The target was a type II toxin-antitoxin system PemK/MazF family toxin from the Terrabacteria group.

Target sequence: MSIDIGGVYRVDFPNRGGGELYGPHYAVVLSDIDPGDHTLLVAPITSKKPGRKYRGGITLNTHKYQHHPRYDKCFVYIRKIQEVDSKRLTFDKVPRLSSDGQPLYDRNGRNLFYKKYTKIYQLDDTDLALLRNKIKQVIPFDW

Starting minibinder sequence: MKTFTKISEEPLPGNLLLITAKDEEGRLVKIFKVLKTGLYQYYYQKDYDKDIFNKSKDIKILN

Backbone model:
Amino acid sequence: MSIDIGGVYRVDFPNRGGGELYGPHYAVVLSDIDPGDHTLLVAPITSKKPGRKYRGGITLNTHKYQHHPRYDKCFVYIRKIQEVDSKRLTFDKVPRLSSDGQPLYDRNGRNLFYKKYTKIYQLDDTDLALLRNKIKQVIPFDW
Amino acid sequence: MKTFTKISEEPLPGNLLLITAKDEEGRLVKIFKVLKTGLYQYYYQKDYDKDIFNKSKDIKILN
Repeated sequence: MSIDIGGVYRVDFPNRGGGELYGPHYAVVLSDIDPGDHTLLVAPITSKKPGRKYRGGITLNTHKYQHHPRYDKCFVYIRKIQEVDSKRLTFDKVPRLSSDGQPLYDRNGRNLFYKKYTKIYQLDDTDLALLRNKIKQVIPFDW
Repeated sequence: MKTFTKISEEPLPGNLLLITAKDEEGRLVKIFKVLKTGLYQYYYQKDYDKDIFNKSKDIKILN
């Protein structure tokens, strides 16, 4: 199971019935996947519409990472960080193989596999530094 | 023999090639070619929650 902190993945956020952001979004991964409950922390990304104000996050130049974006800028909503189950990330099931290239099975006859999470792009060092600094402002844990 | 039209491909560790494709009915399929043996394992995306891969040495992949 491999996931990159600062990588952008597609996440289907749960609808919790309140004001929380939900539905499919790109999101920046902020933590490893917890081995005990299979959850991780992600910050959702939204397109920045011209003329609107966005608070509690950082702005990315969309053209750095995407080929034909609808909007020039997108916003990483640090204030909207959510815990999600890793199953909500888009992934492929990759079959496990023996050294001679044969499928491997569990004792119930099911194929063994690993998850390959689909990374859309990776934030570069400049944007990671902006993200790191903005997290300290939004979540001031160094009292 | 199953025929699939390739959308993309990506090499993976362990001499494995991931081919994303569609079948003749337009269904999305993930195909894993074992380069060492020529064996294909594949699943339809609709059957994602099943832990059983189809296995074949006899498939045709169109570009």

All structures and binding outcomes described here were computational estimates, and none was measured.

The first mutant carried D51N, in a binder loop, and was predicted to be strongly deleterious relative to the starting design, the initial reference. D51 had formed a salt bridge with target K93, rested against R110 and F113, and shared a backbone hydrogen bond with N111. Asparagine has a similar shape but no charge, so the loop may have relied on that attraction in this setting. The mutant could not be placed reliably on the target.

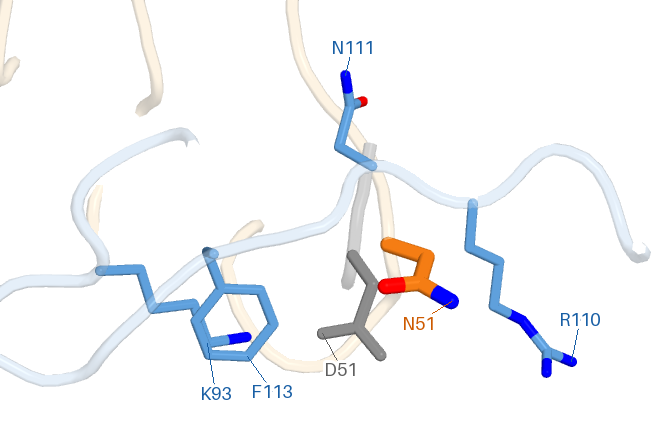
D51N, overlaid on the reference pose, with the old side chain in gray, the new one in orange and target K93, R110, N111 and F113 in blue. Each close-up shows one of several predicted models, with close polar atoms joined by dashes; the text counts only contacts that most of the models share.

F53I, in the same loop, gave a poorer predicted binder. The phenylalanine had lain against target K93, P95, N111 and F113, with its backbone hydrogen-bonded to N111. No dependable pose emerged, but a short, branched isoleucine probably could not cover the surface reached by a flat ring.

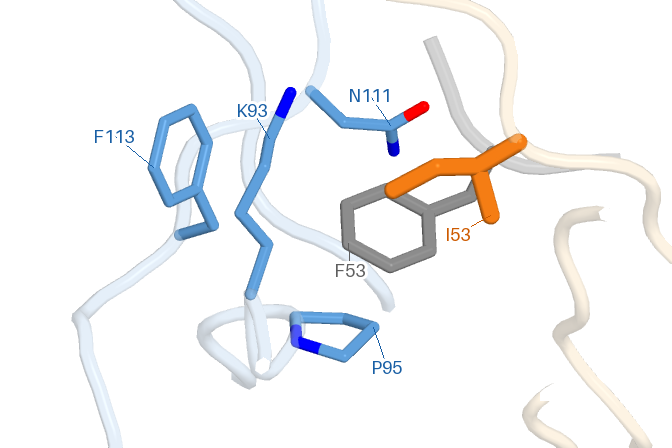
F53I beside target K93, P95, N111 and F113.

Pairing D51N with F53V was predicted to diminish binding. N51 made a hydrogen bond to target K93 in place of the salt bridge and lost the aspartate's other contacts, while V53 only grazed target P95 and N111. Binder F32 also lost touch with K93. Both swaps thinned the loop's contacts, so neither could take the blame alone.

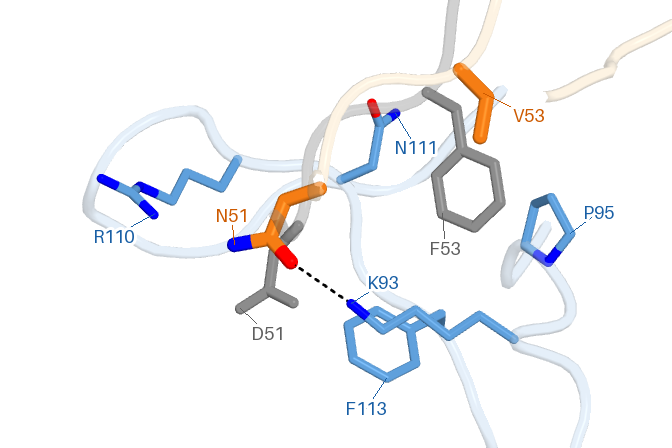
D51N and F53V with target K93, P95, R110, N111 and F113.

On the binder's third strand, F32Y was predicted to be harmful. F32 had nestled against target K93, V94 and P95. Tyrosine adds a hydroxyl that may be costly to bury on this largely nonpolar patch, although the mutant's placement was too uncertain to show where it went.

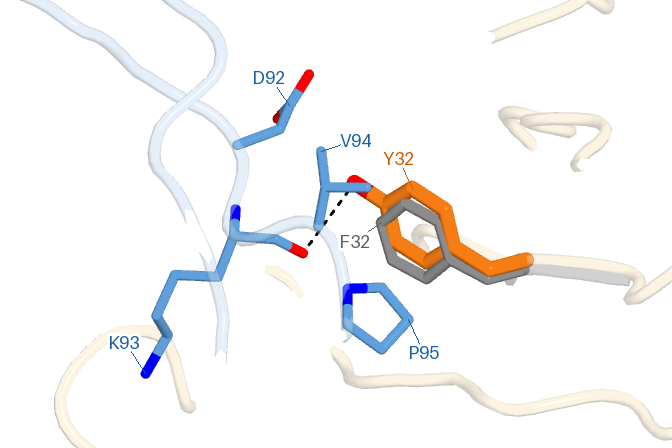
F32Y next to target D92, K93, V94 and P95.

A mutant combining D51N with S56T, on the fifth strand, was expected to be a weaker binder. S56 had made no consistent contact with the target, and the mutant had no trustworthy pose. Losing the charge of D51 was a plausible cause, but the contacts did not explain why the penalty was smaller than for D51N alone.

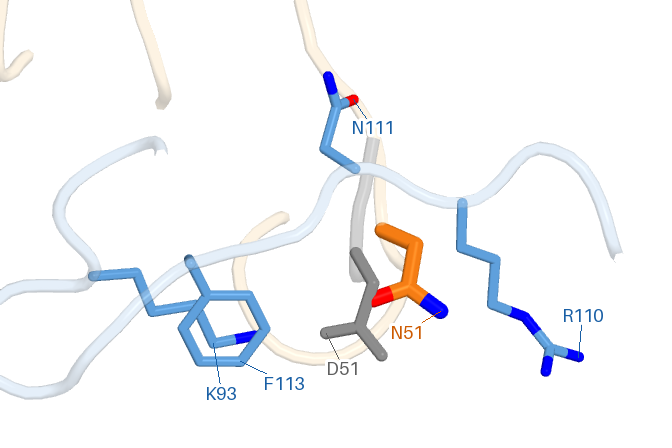
D51N, overlaid on the reference pose, near target K93, R110, N111 and F113.

K55I, also on the fifth strand, was predicted to be neutral. Isoleucine leaned on target P103 as lysine had, suggesting that either side chain's hydrocarbon could serve against the proline ring. Nearby, binder D51 moved its salt bridge from target K93 to R110 and left F113. The starting design remained the reference.

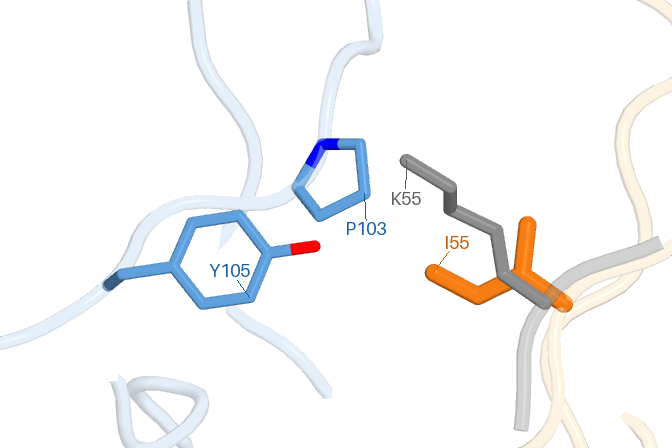
K55I alongside target P103 and Y105.

The loop swap Y48A was predicted to boost binding. Y48 had hydrogen-bonded to target K93 through its backbone, and alanine kept that bond without the ring. Binder D51 traded its salt bridge with target K93 for one with R110 and lost its contacts with N111 and F113. A similar trade had brought no benefit with K55I, so the contacts did not readily explain the gain; perhaps the smaller residue let the loop settle more comfortably. This mutant became the reference.

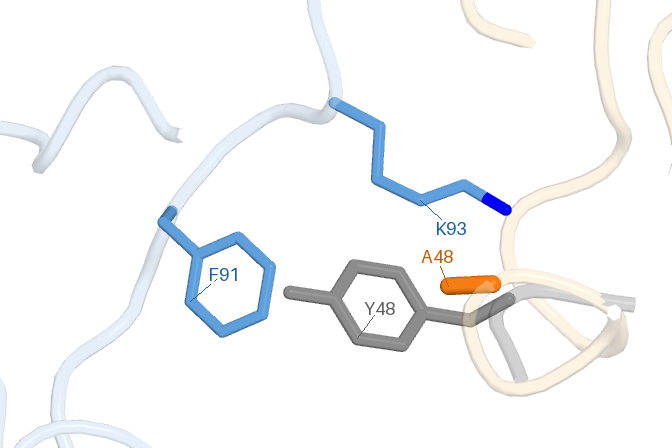
Y48A with target F91 and K93.

Repeated on this new background, F32Y gave a poorer predicted binder. This time a pose was available: Y32 still lay against target K93, V94 and P95, and it added a hydrogen bond to the K93 backbone. That bond may not have repaid the cost of stripping water from the hydroxyl. An extra polar contact need not be a net gain.

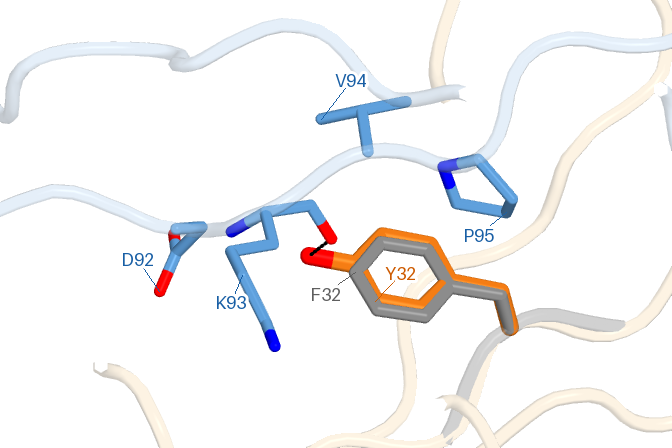
F32Y among target D92, K93, V94 and P95.

F53V on its own was predicted to be deleterious. Where the ring had spanned target K93, P95, N111 and F113, valine reached only F113. Binder K55 also shifted its hydrogen bond from target Y105 to N111. Together with F53I, this suggested that hydrophobicity alone was insufficient here and that the breadth of the ring mattered.

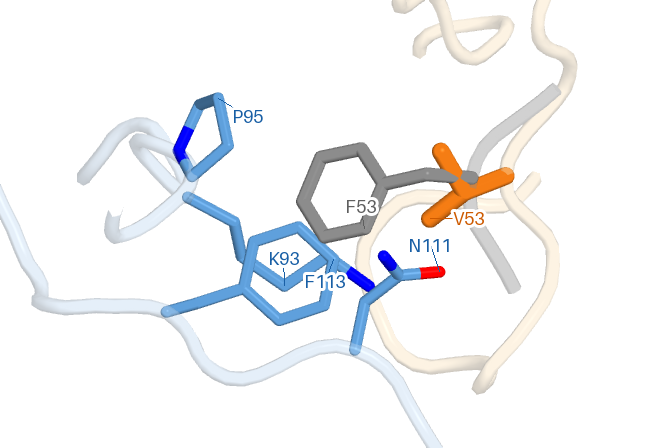
F53V near target K93, P95, N111 and F113.

With K30Q on the third strand, the design was expected to be a much weaker binder. K30 had lain along target D92 and formed a salt bridge with it. Glutamine can donate hydrogen bonds, but it is shorter and uncharged. The mutant could not be positioned with confidence, and the likeliest reading was that the charge pair helped anchor the binder.

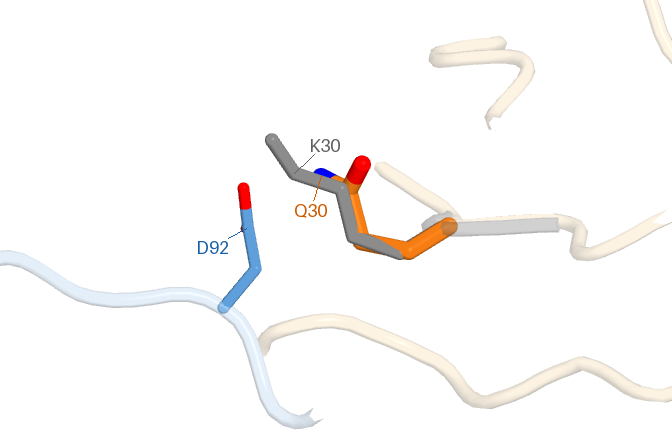
K30Q, overlaid on the reference pose, beside target D92.

The loop swaps D47G and F53L together were predicted to diminish binding sharply. D47 had only brushed target K93, and glycine made no lasting contact; of the ring's target partners, L53 kept just N111. Binder Y43 and A48 lost their hydrogen bonds with target K93, and binder Q41 left P103. New contacts, from binder Y43 to target P95 and from binder D51 to K93, apparently did not compensate. Glycine's flexibility and the missing ring could both have unsettled the loop.

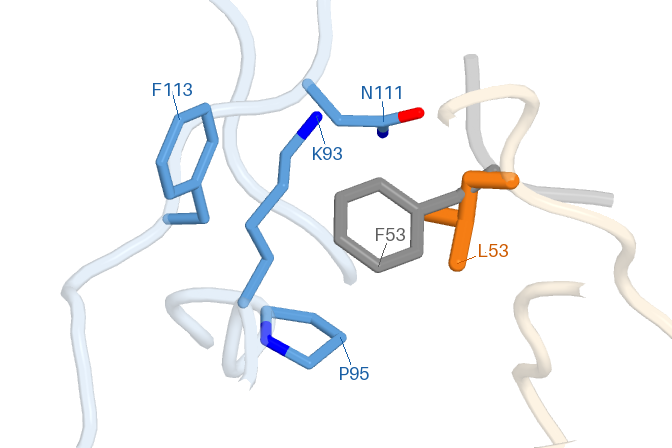
F53L with target K93, P95, N111 and F113.

L12E, on the first strand, produced a far poorer predicted binder. Leucine had sat against target V94 and K116. A glutamate might seem a natural partner for that lysine, but much of a lysine side chain is hydrocarbon, and valine offers a charge nothing. Loss of a nonpolar contact was the probable cause, though there was no reliable pose to inspect.

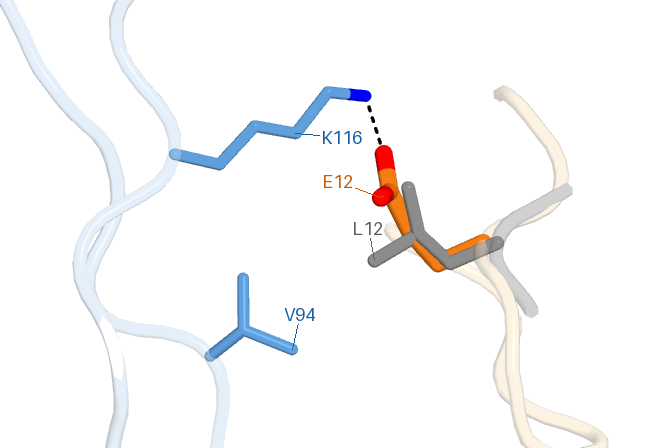
L12E next to target V94 and K116.

L18N on the second strand, combined with K36P in a loop, was predicted to be very harmful. L18 had scarcely reached target D92, whereas K36 had hydrogen-bonded to the backbone of target S99 and rested on D100. Proline removes the long side chain and constrains the loop, while asparagine is a poorer strand former than leucine. With the pose uncertain and neither swap made alone, their effects could not be separated.

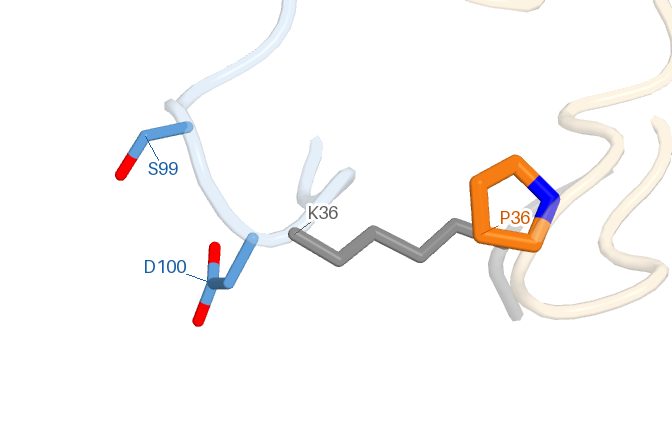
K36P beside target S99 and D100.

The single swap L18F was predicted to be beneficial. The larger ring turned leucine's glancing touch on target D92 into a full contact, probably filling space that had been left open. Across the interface, binder D51 returned from target R110 to its salt bridge with K93 and regained F113. L18F joined Y48A in the reference.

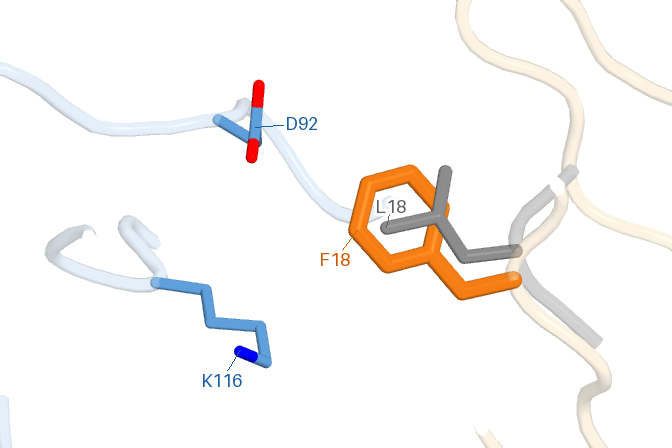
L18F with target D92 and K116.

L16I, on the same strand, was predicted to be harmless but offered no advantage. Leucine had skimmed target V94, P95 and L97; isoleucine settled on L97, and binder F18 picked up target K116. The position seemed to accept either hydrophobic shape, and the swap was not kept.

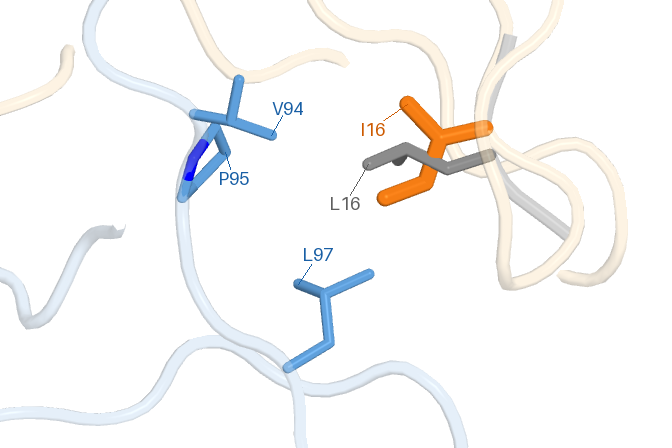
L16I near target V94, P95 and L97.

The adjacent loop swaps K50S and D51N made a better predicted binder. K50 had only grazed target K93, whereas S50 hydrogen-bonded through its backbone to target R110. N51 replaced the K93 salt bridge with a hydrogen bond, kept the contacts with target N111 and F113, and also lay against R110. Elsewhere, binder F18 gained target K116 and binder Q41 hydrogen-bonded to N111, while binder V34 and F53 lost touch with G101 and K93, respectively.

Every earlier mutant containing D51N had been a poorer predicted binder, so context evidently mattered. Removing binder K50 may have eased repulsion from target K93 and R110, making the neighboring negative charge dispensable. However, K50S was never made alone, and the background now included Y48A and L18F. Both new swaps were carried into the reference.

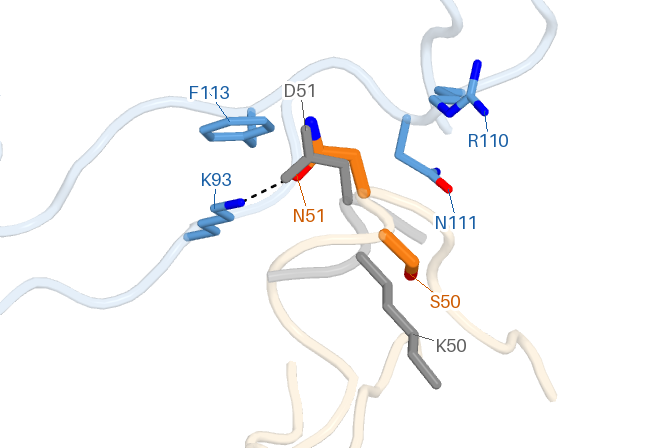
K50S and D51N with target K93, R110, N111 and F113.

On the fourth strand, L39T was predicted to leave binding about the same. The smaller threonine gave up leucine's contact with target P103, but binder V34 and T37 came to rest on target G101, and binder K36 on D100. These gains may have offset the loss. The reference kept L39.

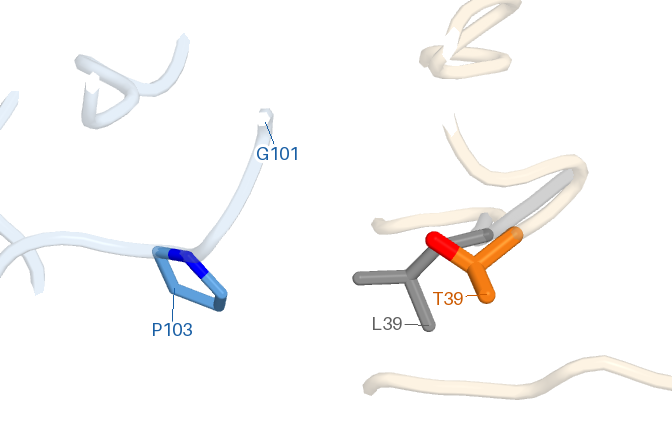
L39T alongside target G101 and P103.

E10N on the first strand, together with N51F in the loop, was predicted to be strongly deleterious. E10 had formed a salt bridge with target K116, which asparagine could not maintain. N51 had hydrogen-bonded to target K93 amid R110, N111 and F113, where phenylalanine would add bulk without a polar group. No credible pose was found, and either swap or both could have been responsible.

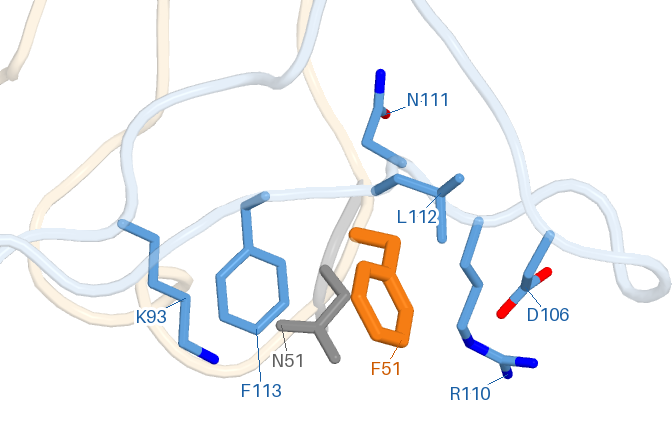
N51F, overlaid on the reference pose, among target K93, D106, R110, N111, L112 and F113.

The best design overall carried L18F, Y48A, K50S and D51N. Its interface was modelled with confidence, and it was expected to be a much stronger binder than the starting design.

Final sequence: MKTFTKISEEPLPGNLLFITAKDEEGRLVKIFKVLKTGLYQYYYQKDADSNIFNKSKDIKILN

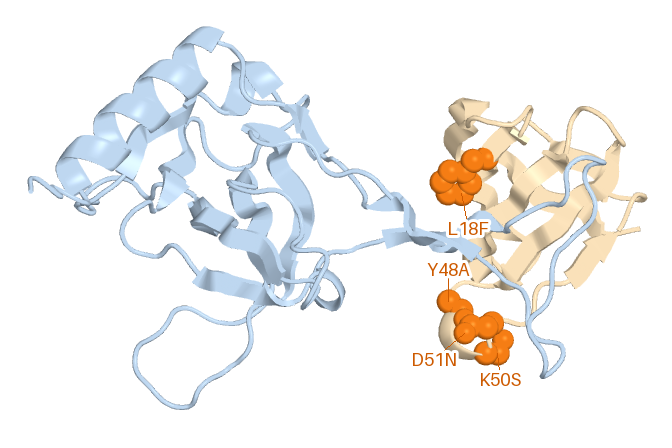
The final complex, with the target in pale blue, the binder in pale orange and the side chains that differ from the start as orange spheres.

Against this target, the predictions favored a nonpolar binder surface flanked by complementary charges. Binder L12 and F32 covered the patch around target V94 and P95, F53 spanned target P95, N111 and F113, and F18 lay against target D92 and K116. A positive side chain at binder position 30 paired with target D92. A negative one at position 10 paired with K116, although its value was never isolated.

In the binder loop facing target K93, R110 and N111, the predictions favored small or polar residues and backbone hydrogen bonds: alanine at 48, and serine at 50 together with asparagine at 51. Binder positions 16, 39 and 55 tolerated the alternatives tried. The predictions weighed against an aliphatic replacement for F53, a hydroxyl on F32, an acid at position 12, loss of the charge at 30, and neutralizing D51 in the original loop. Mutants containing N10, N18, P36, G47 or F51 were also much poorer predicted binders, but each of those residues appeared only alongside another swap.